Q: The target is a 4Fe-4S ferredoxin-type domain-containing protein from the Terrabacteria group.

Target sequence: MSHNGLLINYGWCSGCHSCELACRNAHGIPLEQWGIKLTQVGPFKLSEEQTEWDYVPVPTSLCDLCADRVAEGRKPACVHNCLTQCIEYGPLDELMQSMAAKGKKVTVYLP

Starting nanobody: DVQLVESGGGLVQPGGSLRLSCAASESISSYHLMAWYRQGPGEQRELVAVIFNDGKTNYADSVKGRFTISRDNAKNMVYLLMSNLRPEDTAVYYCNRNHKSPWGQGTQVTVSS

The two are predicted to dock like this:
């Protein structure tokens, strides 16, 4: 099996925190910890006409790519529950192709 | 910046229906998605429904099966059909392009007997 990861198209992220809750519920993570944590960049002005303001889901060391769910043929909890579909799961080569197609504000996470 | 004007809110009894409208000041056809949000008293604004440019939709669990988002690109309109309304749906409703546009005034929905 090739290396698998998460693609995070954070330019599409709504900041809804669904990924955090879904991950916590799937793994029984305590309230003071996160398997994936939604971070915020901004808001701050870049110019008179442009404001930087993004929400970025960032997996932590607790992320195991939802190995049990995937073994059952299901998507990782954060992928399944993302309302804007900004998180994808798969092998690195497929994620890199998807990343190139997105073009902007996208990262790939490898646990 | 696009201006977004929400309308269609009102007072309705539990179990009732409302159709919200969102008029955009410019073409929305190139936007990846449009969304409806709501903000209850003393609460943070929450995402309730999303419609993508390919027509796919997604809903928060709290409204799934009761709310339907749609869009009319020719008229630059986004709609939210709300049915089987509950008191917890009481909120000011806003539309936006994934929080990236200036917020409008919103439209108040009040569900009470």
């Amino acid at each position: 099996m090739s290396h698998n990861g998460l693609l995070i198209n954070y330019g599409w992220c709504s900041g809804c925190h669904s990924c955090e809750l879904a991950c916590r519920n799937a793994h029984g993570i305590p309230l003071e910890q996160w398997g994936i944590k939604l971070t915020q960049v901004g808001p701050f002005k870049l110019s008179e006409e442009q404001t930087e303001w993004d929400y970025v889901p960032v997996p932590t060391s607790l992320c195991d790519l939802c190995a049990d769910r995937v073994a059952e043929g299901r998507k990782p909890a954060c992928v399944h529950n993302c309302l804007t579909q900004c998180i994808e799961y798969g092998p690195l080569d497929e994620l890199m192709q998807s990343m190139a197609a997105k073009g902007k504000k996208v990262t790939v996470y490898l646990p | 910046d696009v201006q977004l004007v929400e309308s269609g809110g009102g007072l309705v009894q539990p179990g009732g229906s409302l159709r919200l409208s969102c008029a955009a000041s410019e073409s929305i056809s190139s936007y990846h998605l449009m969304a409806w949000y709501r903000q209850g008293p003393g609460e943070q604004r929450e995402l309730v429904a999303v419609i993508f440019n390919d027509g796919k939709t997604n809903y928060a669990d709290s409204v799934k099966g009761r709310f339907t988002i749609s869009r009319d690109n020719a008229k630059n309109m986004v709609y939210l059909l709300m049915s089987n309304l509950r008191p917890e749906d009481t909120a000011v409703y806003y539309c936006n392009r994934n929080h990236k546009s200036p917020w409008g005034q919103g439209t108040q929905v009040t569900v009470s007997s």

A: Every structure and outcome here is computed, and none rests on a binding measurement.

Q: Numbering each chain sequentially, the first step is N98→Y/H99→V in the nanobody's CDR3. N98 hydrogen-bonds to the backbone of target W12 and C13 and touches S14, while H99 lies against target W53 and Y55. What happens?

A: Predicted affinity decreases, so the starting design remains the template, the best design so far and the base for the next step. The variant has no reliable pose. Losing asparagine's small hydrogen-bonding amide may matter, but the two mutations cannot be separated.

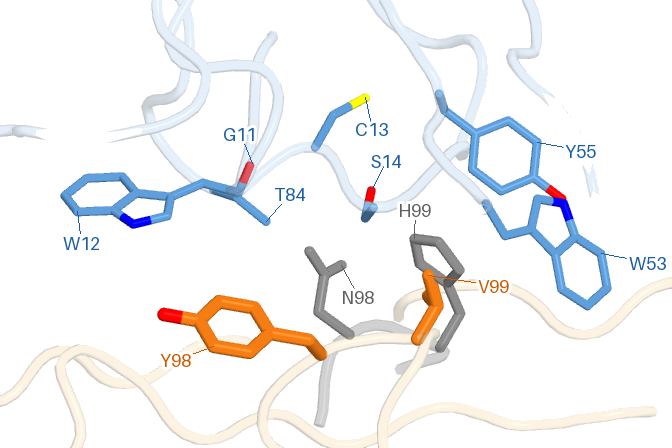
N98→Y/H99→V is shown near target W12, C13, S14, W53 and Y55, with old side chains in gray, new ones in orange and target residues in blue. These views use one predicted model apiece and draw its polar contacts as dashes; the text counts only contacts that most of the models share.

Q: In CDR2, F52 rests against target T84 and Q85. What does F52→M do?

A: It is expected to hurt, and the binding arrangement becomes uncertain. Methionine is also hydrophobic, but its flexible chain may be a poor substitute for a flat ring.

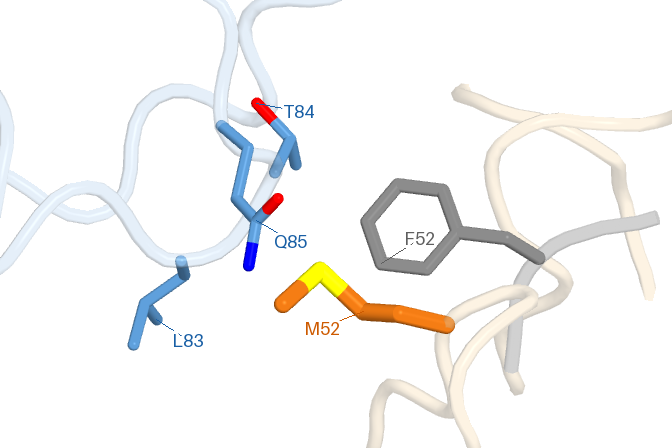
F52→M is shown with target L83, T84 and Q85.

Q: What about L33→V in CDR1, where the leucine contacts target T84?

A: Predicted binding is weaker, with no trustworthy placement of the nanobody. Valine is shorter and probably struggles to reach the threonine.

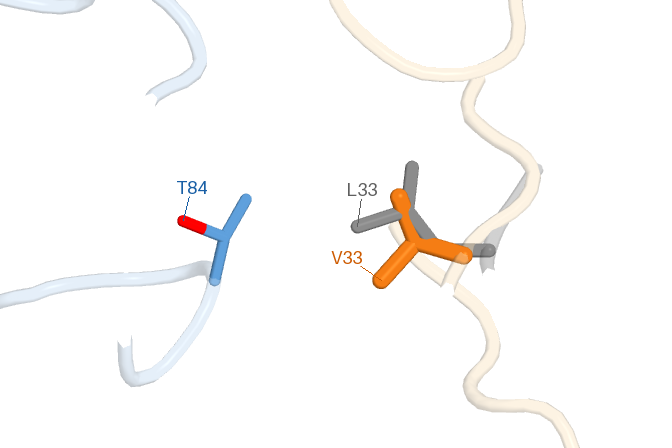
L33→V appears beside target T84.

Q: F52→H puts a different ring against target T84 and Q85. How does it fare?

A: It is predicted to diminish binding. The pose is too uncertain to interpret, though histidine's smaller, more polar ring may cover this patch less well.

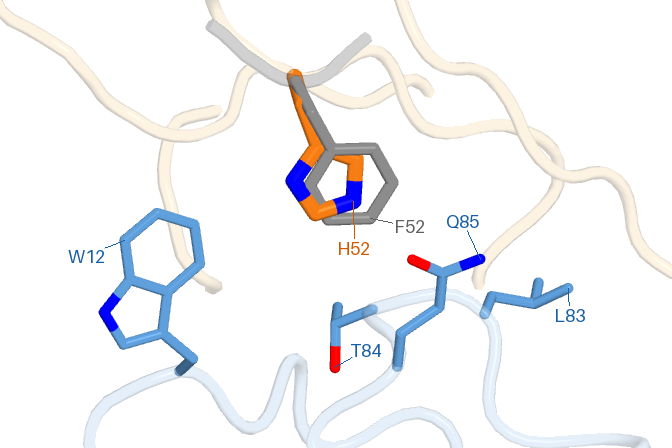
F52→H is drawn with target W12, L83, T84 and Q85.

Q: Y59 in CDR2 only grazes target L83. What comes of Y59→W?

A: Predicted affinity decreases, and no dependable pose emerges. So marginal a contact does not explain the loss.

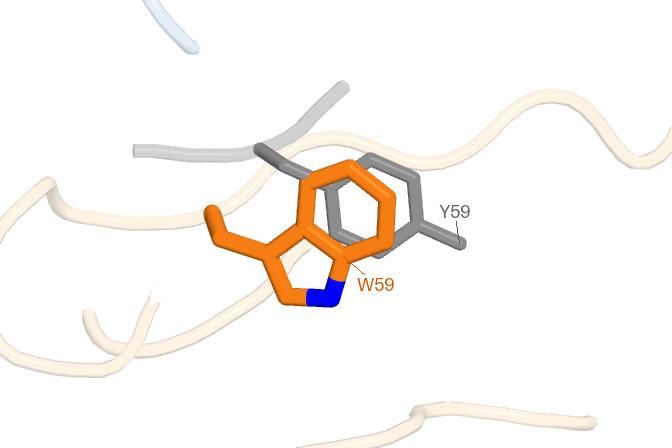
Y59→W is shown with no target residue close enough to draw.

Q: Next is N98→L/H99→R, replacing the asparagine bonded to the target's W12 and C13 backbone and the histidine beside its W53 and Y55. What is the result?

A: The pair is expected to hurt, and it leaves the docking unresolved. Leucine is close to asparagine in size but has no side-chain hydrogen bonding, a plausible cost. The arginine could also be responsible.

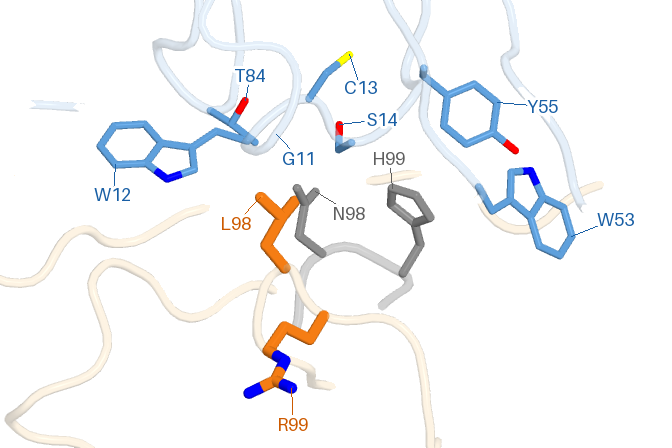
N98→L/H99→R is shown near target W12, C13, S14, W53 and Y55.

Q: F52→Y adds a hydroxyl to the ring that meets target T84 and Q85. What effect does that have?

A: Predicted binding is weaker, and the complex cannot be modelled with confidence. The hydroxyl may lack room or a polar partner.

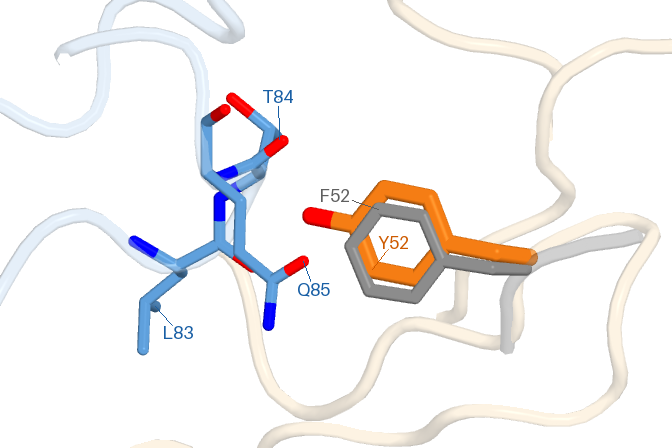
F52→Y is laid onto the earlier design's pose beside target L83, T84 and Q85.

Q: And F52→S, at the same contact with target T84 and Q85?

A: Serine is predicted to diminish binding, again without a clear pose. It removes most of the side chain, and presumably the nonpolar contact with it.

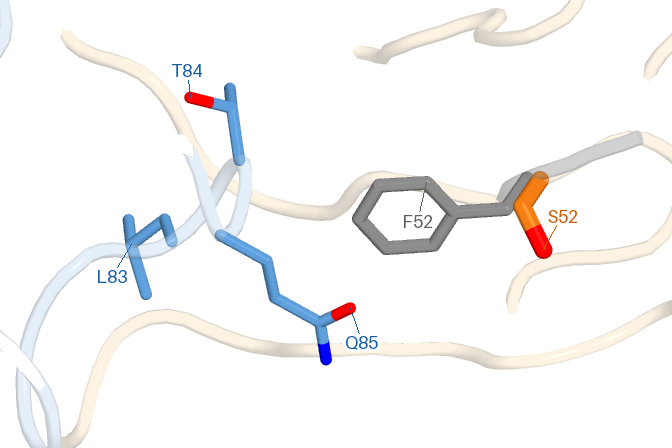
F52→S is overlaid on the earlier design's pose with target L83, T84 and Q85.

Q: L33→E puts an acid where leucine touches target T84. How does that turn out?

A: Predicted affinity decreases, and the nanobody's position is left in doubt. Burying a carboxylate means stripping away its water, a cost this site probably does not repay.

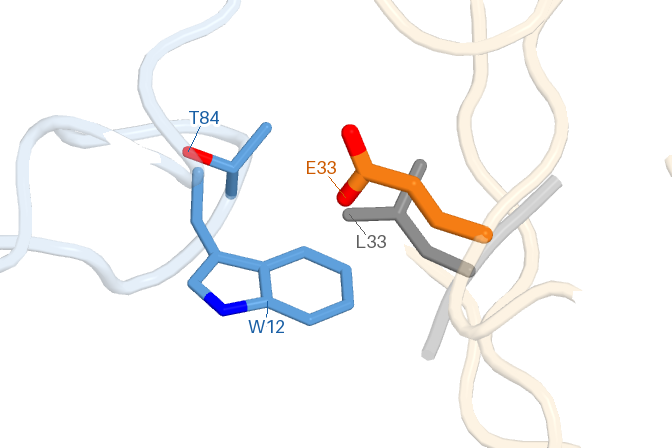
L33→E appears with target W12 and T84.

Q: What does H99→D do, given that the histidine lies against target W53 and Y55?

A: It is expected to hurt. No convincing pose results, but a short, negatively charged side chain seems a poor partner for these aromatic rings.

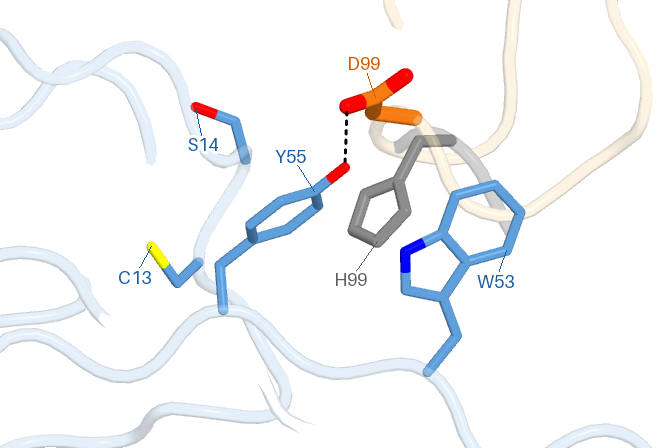
H99→D is drawn with target C13, S14, W53 and Y55.

Q: Consider Y59→F/K100→R. Y59 skims target L83. K100, in CDR3, hydrogen-bonds to the backbone of target W53, forms a salt bridge with D54 and sits near the like-charged K105. What changes?

A: Predicted binding is about the same, so the template stays. F59 still only brushes L83. R100 keeps the W53 bond and the salt bridge, adds a bond to the backbone of target G11 and is no longer close to K105. Both substitutions are conservative, and the extra bond brings no evident net gain.

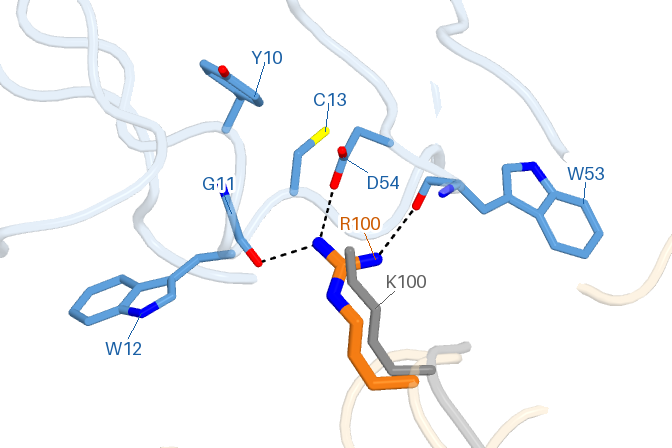
K100→R is shown with target G11, W12, W53 and D54.

Q: How about N98→I/H99→W? The old residues again supply the bonds to the target's W12 and C13 backbone and the contact with its W53 and Y55.

A: This combination is predicted to diminish binding and gives no credible pose. Isoleucine cannot reproduce the amide's bonds and tryptophan may crowd its neighbors, so either could be at fault.

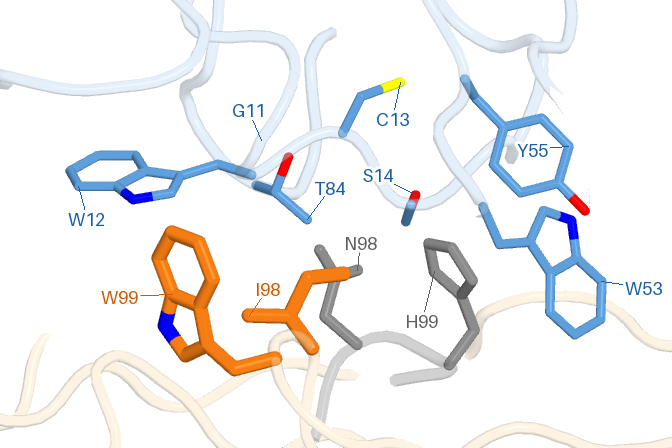
N98→I/H99→W is laid onto the earlier design's pose near target W12, C13, S14, W53 and Y55.

Q: V50 in CDR2 sits just within reach of target L83 and T84. What follows from V50→M?

A: Predicted affinity decreases, with the docking uncertain. A longer side chain may not fit here, though the light original contacts offer little evidence.

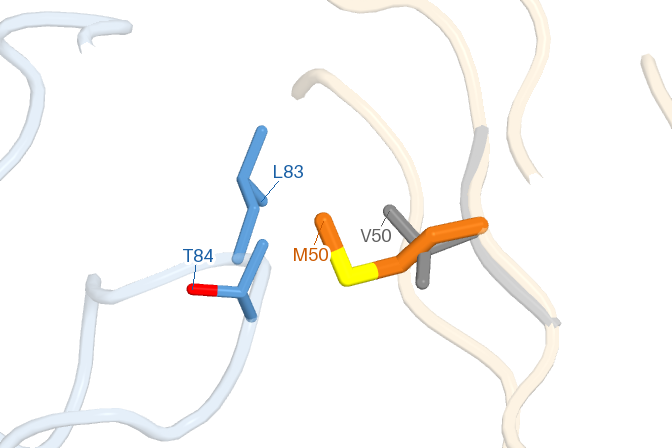
V50→M is overlaid on the earlier design's pose beside target L83 and T84.

Q: N58 in CDR2 touches target L83 and hydrogen-bonds to its backbone, while Y59 hardly meets it. What does N58→G/Y59→F give?

A: Weaker predicted binding, and no settled pose. Glycine removes the bonding side chain and loosens the backbone. It is the likelier cause, since F59 was part of a neutral pair earlier, but it is not tested alone.

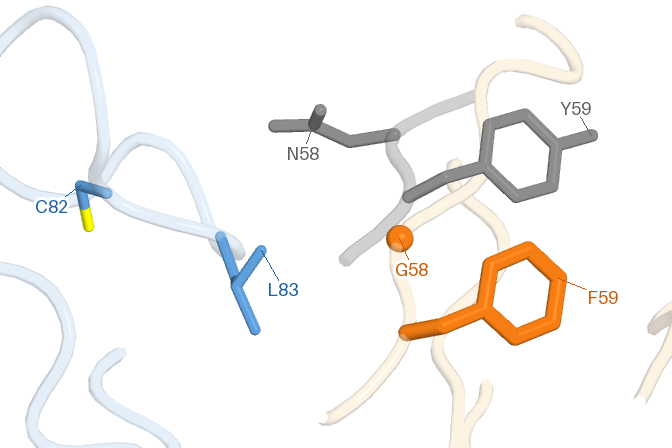
N58→G/Y59→F appears with target C82 and L83.

Q: Now H32→R/H99→V. H32 in CDR1 leans on target W12, and H99 on target W53 and Y55. What is the outcome?

A: Predicted affinity increases, and this design becomes the template. R32 keeps the W12 contact and hydrogen-bonds to the backbone of target T84 and Q85. V99 nestles against target S14 and Y55. Elsewhere, the nanobody's V50 now presses on target L83, while its N98 loses the bond to W12.

Arginine's reach to backbone carbonyls and valine's compact fit could both contribute, and neither is isolated. V99 also appeared in the first step, which casts suspicion on N98→Y there without settling the matter.

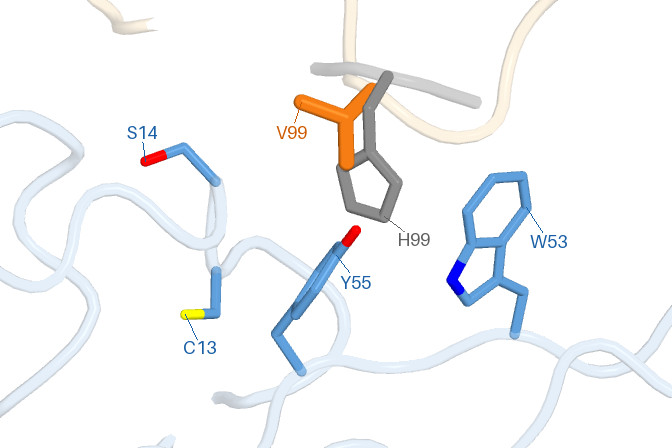
H99→V is shown with target C13, S14, W53 and Y55.

Q: On this template, what does F52→K/Y59→F do? F52 started out against target T84 and Q85, and Y59 at the fringe of L83.

A: It is expected to hurt, so neither mutation is kept. The pose shifts, with K52 touching target W12 and bonding to the T84 backbone, and F59 still marginal. The nanobody's R32 loses its bonds to T84 and Q85, and its V50 trades L83 for T84. Its N98 gains a bond to the target's C13 backbone and contact with S14. Lysine may displace arginine from T84 while giving up the ring's packing, although the paired mutation prevents a firm assignment.

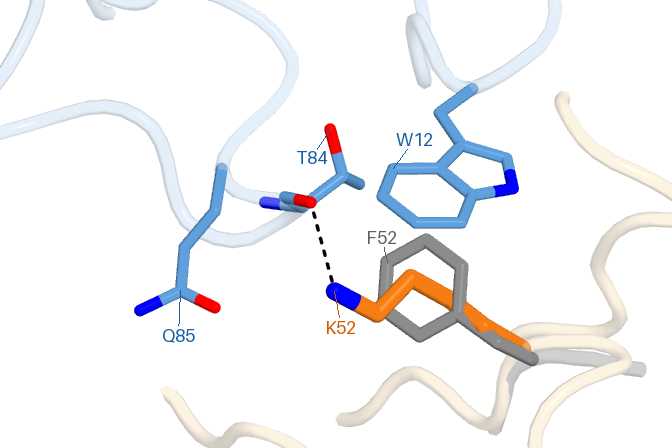
F52→K is shown with target W12, T84 and Q85, with the old binder laid onto the new pose.

Q: R32 lies along target W12 and bonds to the backbone of T84 and Q85. What about R32→Y?

A: Predicted binding is weaker, and arginine stays. Y32 still contacts W12 but makes none of those backbone bonds. The position seems to suit a flexible, positively charged donor better than a rigid ring.

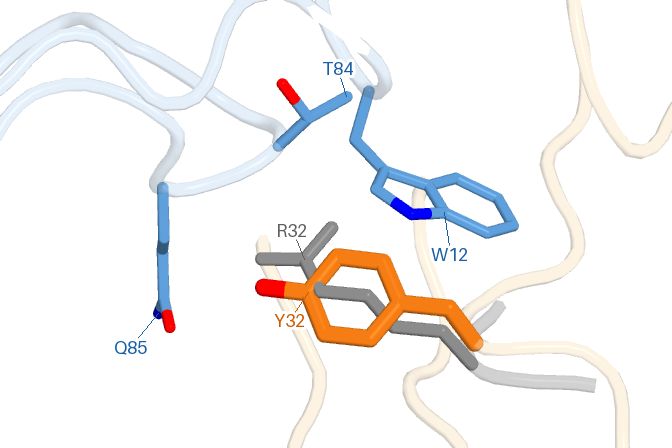
R32→Y is drawn with target W12, T84 and Q85.

Q: L33→F places an aromatic ring where leucine meets target T84. How does it fare?

A: It is predicted to boost binding greatly, and it joins the template. F33 touches both S14 and T84 of the target. The nanobody's framework residue D61 now contacts and hydrogen-bonds to target H80, and its N98 touches S14. Its R32 loses the Q85 bond and its K100 the salt bridge with D54, yet the design comes out far ahead. The larger hydrophobic side chain probably fills the space between two target loops, which fits the losses with shorter valine and charged glutamate.

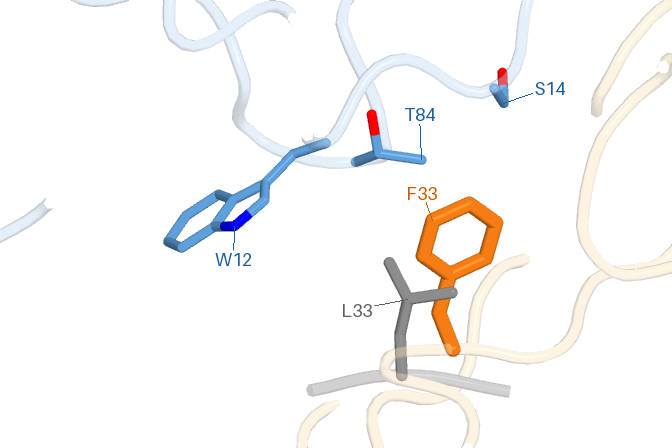
L33→F appears with target W12, S14 and T84.

Q: R32 now touches target W12 and bonds to the T84 backbone. What does R32→K do?

A: Predicted affinity increases, and the lysine is carried forward. K32 stays against W12 but bonds to the backbone of target G11 instead. The nanobody's F33 and F52 both gain contact with W12, and its V50 with T84. Lysine remains a flexible, charged donor, and its slimmer tip may let the two rings close in on the tryptophan.

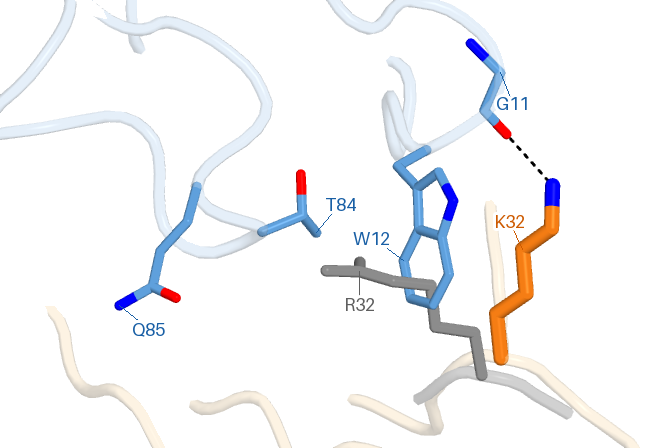
R32→K is shown with target G11, W12, T84 and Q85.

Q: Which design is best overall?

A: The one carrying H32→K/L33→F/H99→V. Its predicted binding is far stronger than the starting nanobody's, and its interface is modelled with confidence.

Final sequence: DVQLVESGGGLVQPGGSLRLSCAASESISSYKFMAWYRQGPGEQRELVAVIFNDGKTNYADSVKGRFTISRDNAKNMVYLLMSNLRPEDTAVYYCNRNVKSPWGQGTQVTVSS

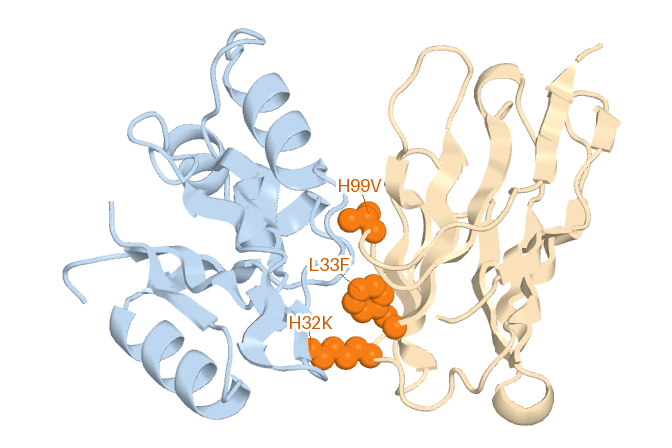
The whole final complex is shown with the target in pale blue, the nanobody in pale orange and the side chains that differ from the start as orange spheres.

Q: What does this target want from a binder?

A: The predictions favor hydrophobic packing around the target's W12, S14, L83 and T84, edged by hydrogen bonds to its backbone. On the nanobody, phenylalanine at 33 gives the largest predicted gain, spanning target W12, S14 and T84. Phenylalanine at 52 shares W12 and T84. Position 32 favors a flexible, positive side chain, with lysine best of those tried, lying against target W12 and bonding to G11.

The target's L83 is held by the nanobody's L47, compact V50 and hydrogen-bonding N58, and its H80 by D61. In CDR3, N98 touches target S14, while V99 fits against S14, G15 and Y55 and makes a backbone-to-backbone bond with S14. K100 bonds to the W53 backbone and lies against W53 and Y55. Arginine appears tolerated there in the starting design, and the salt bridge to target D54 seems dispensable.

The predictions argue against a shorter or acidic side chain at binder position 33, tyrosine at 32, aspartate at 99, methionine at 50 and tryptophan at 59. Every replacement tried for F52 is disfavored, even tyrosine. They also favor keeping N58 and N98, though that evidence comes only from paired mutations.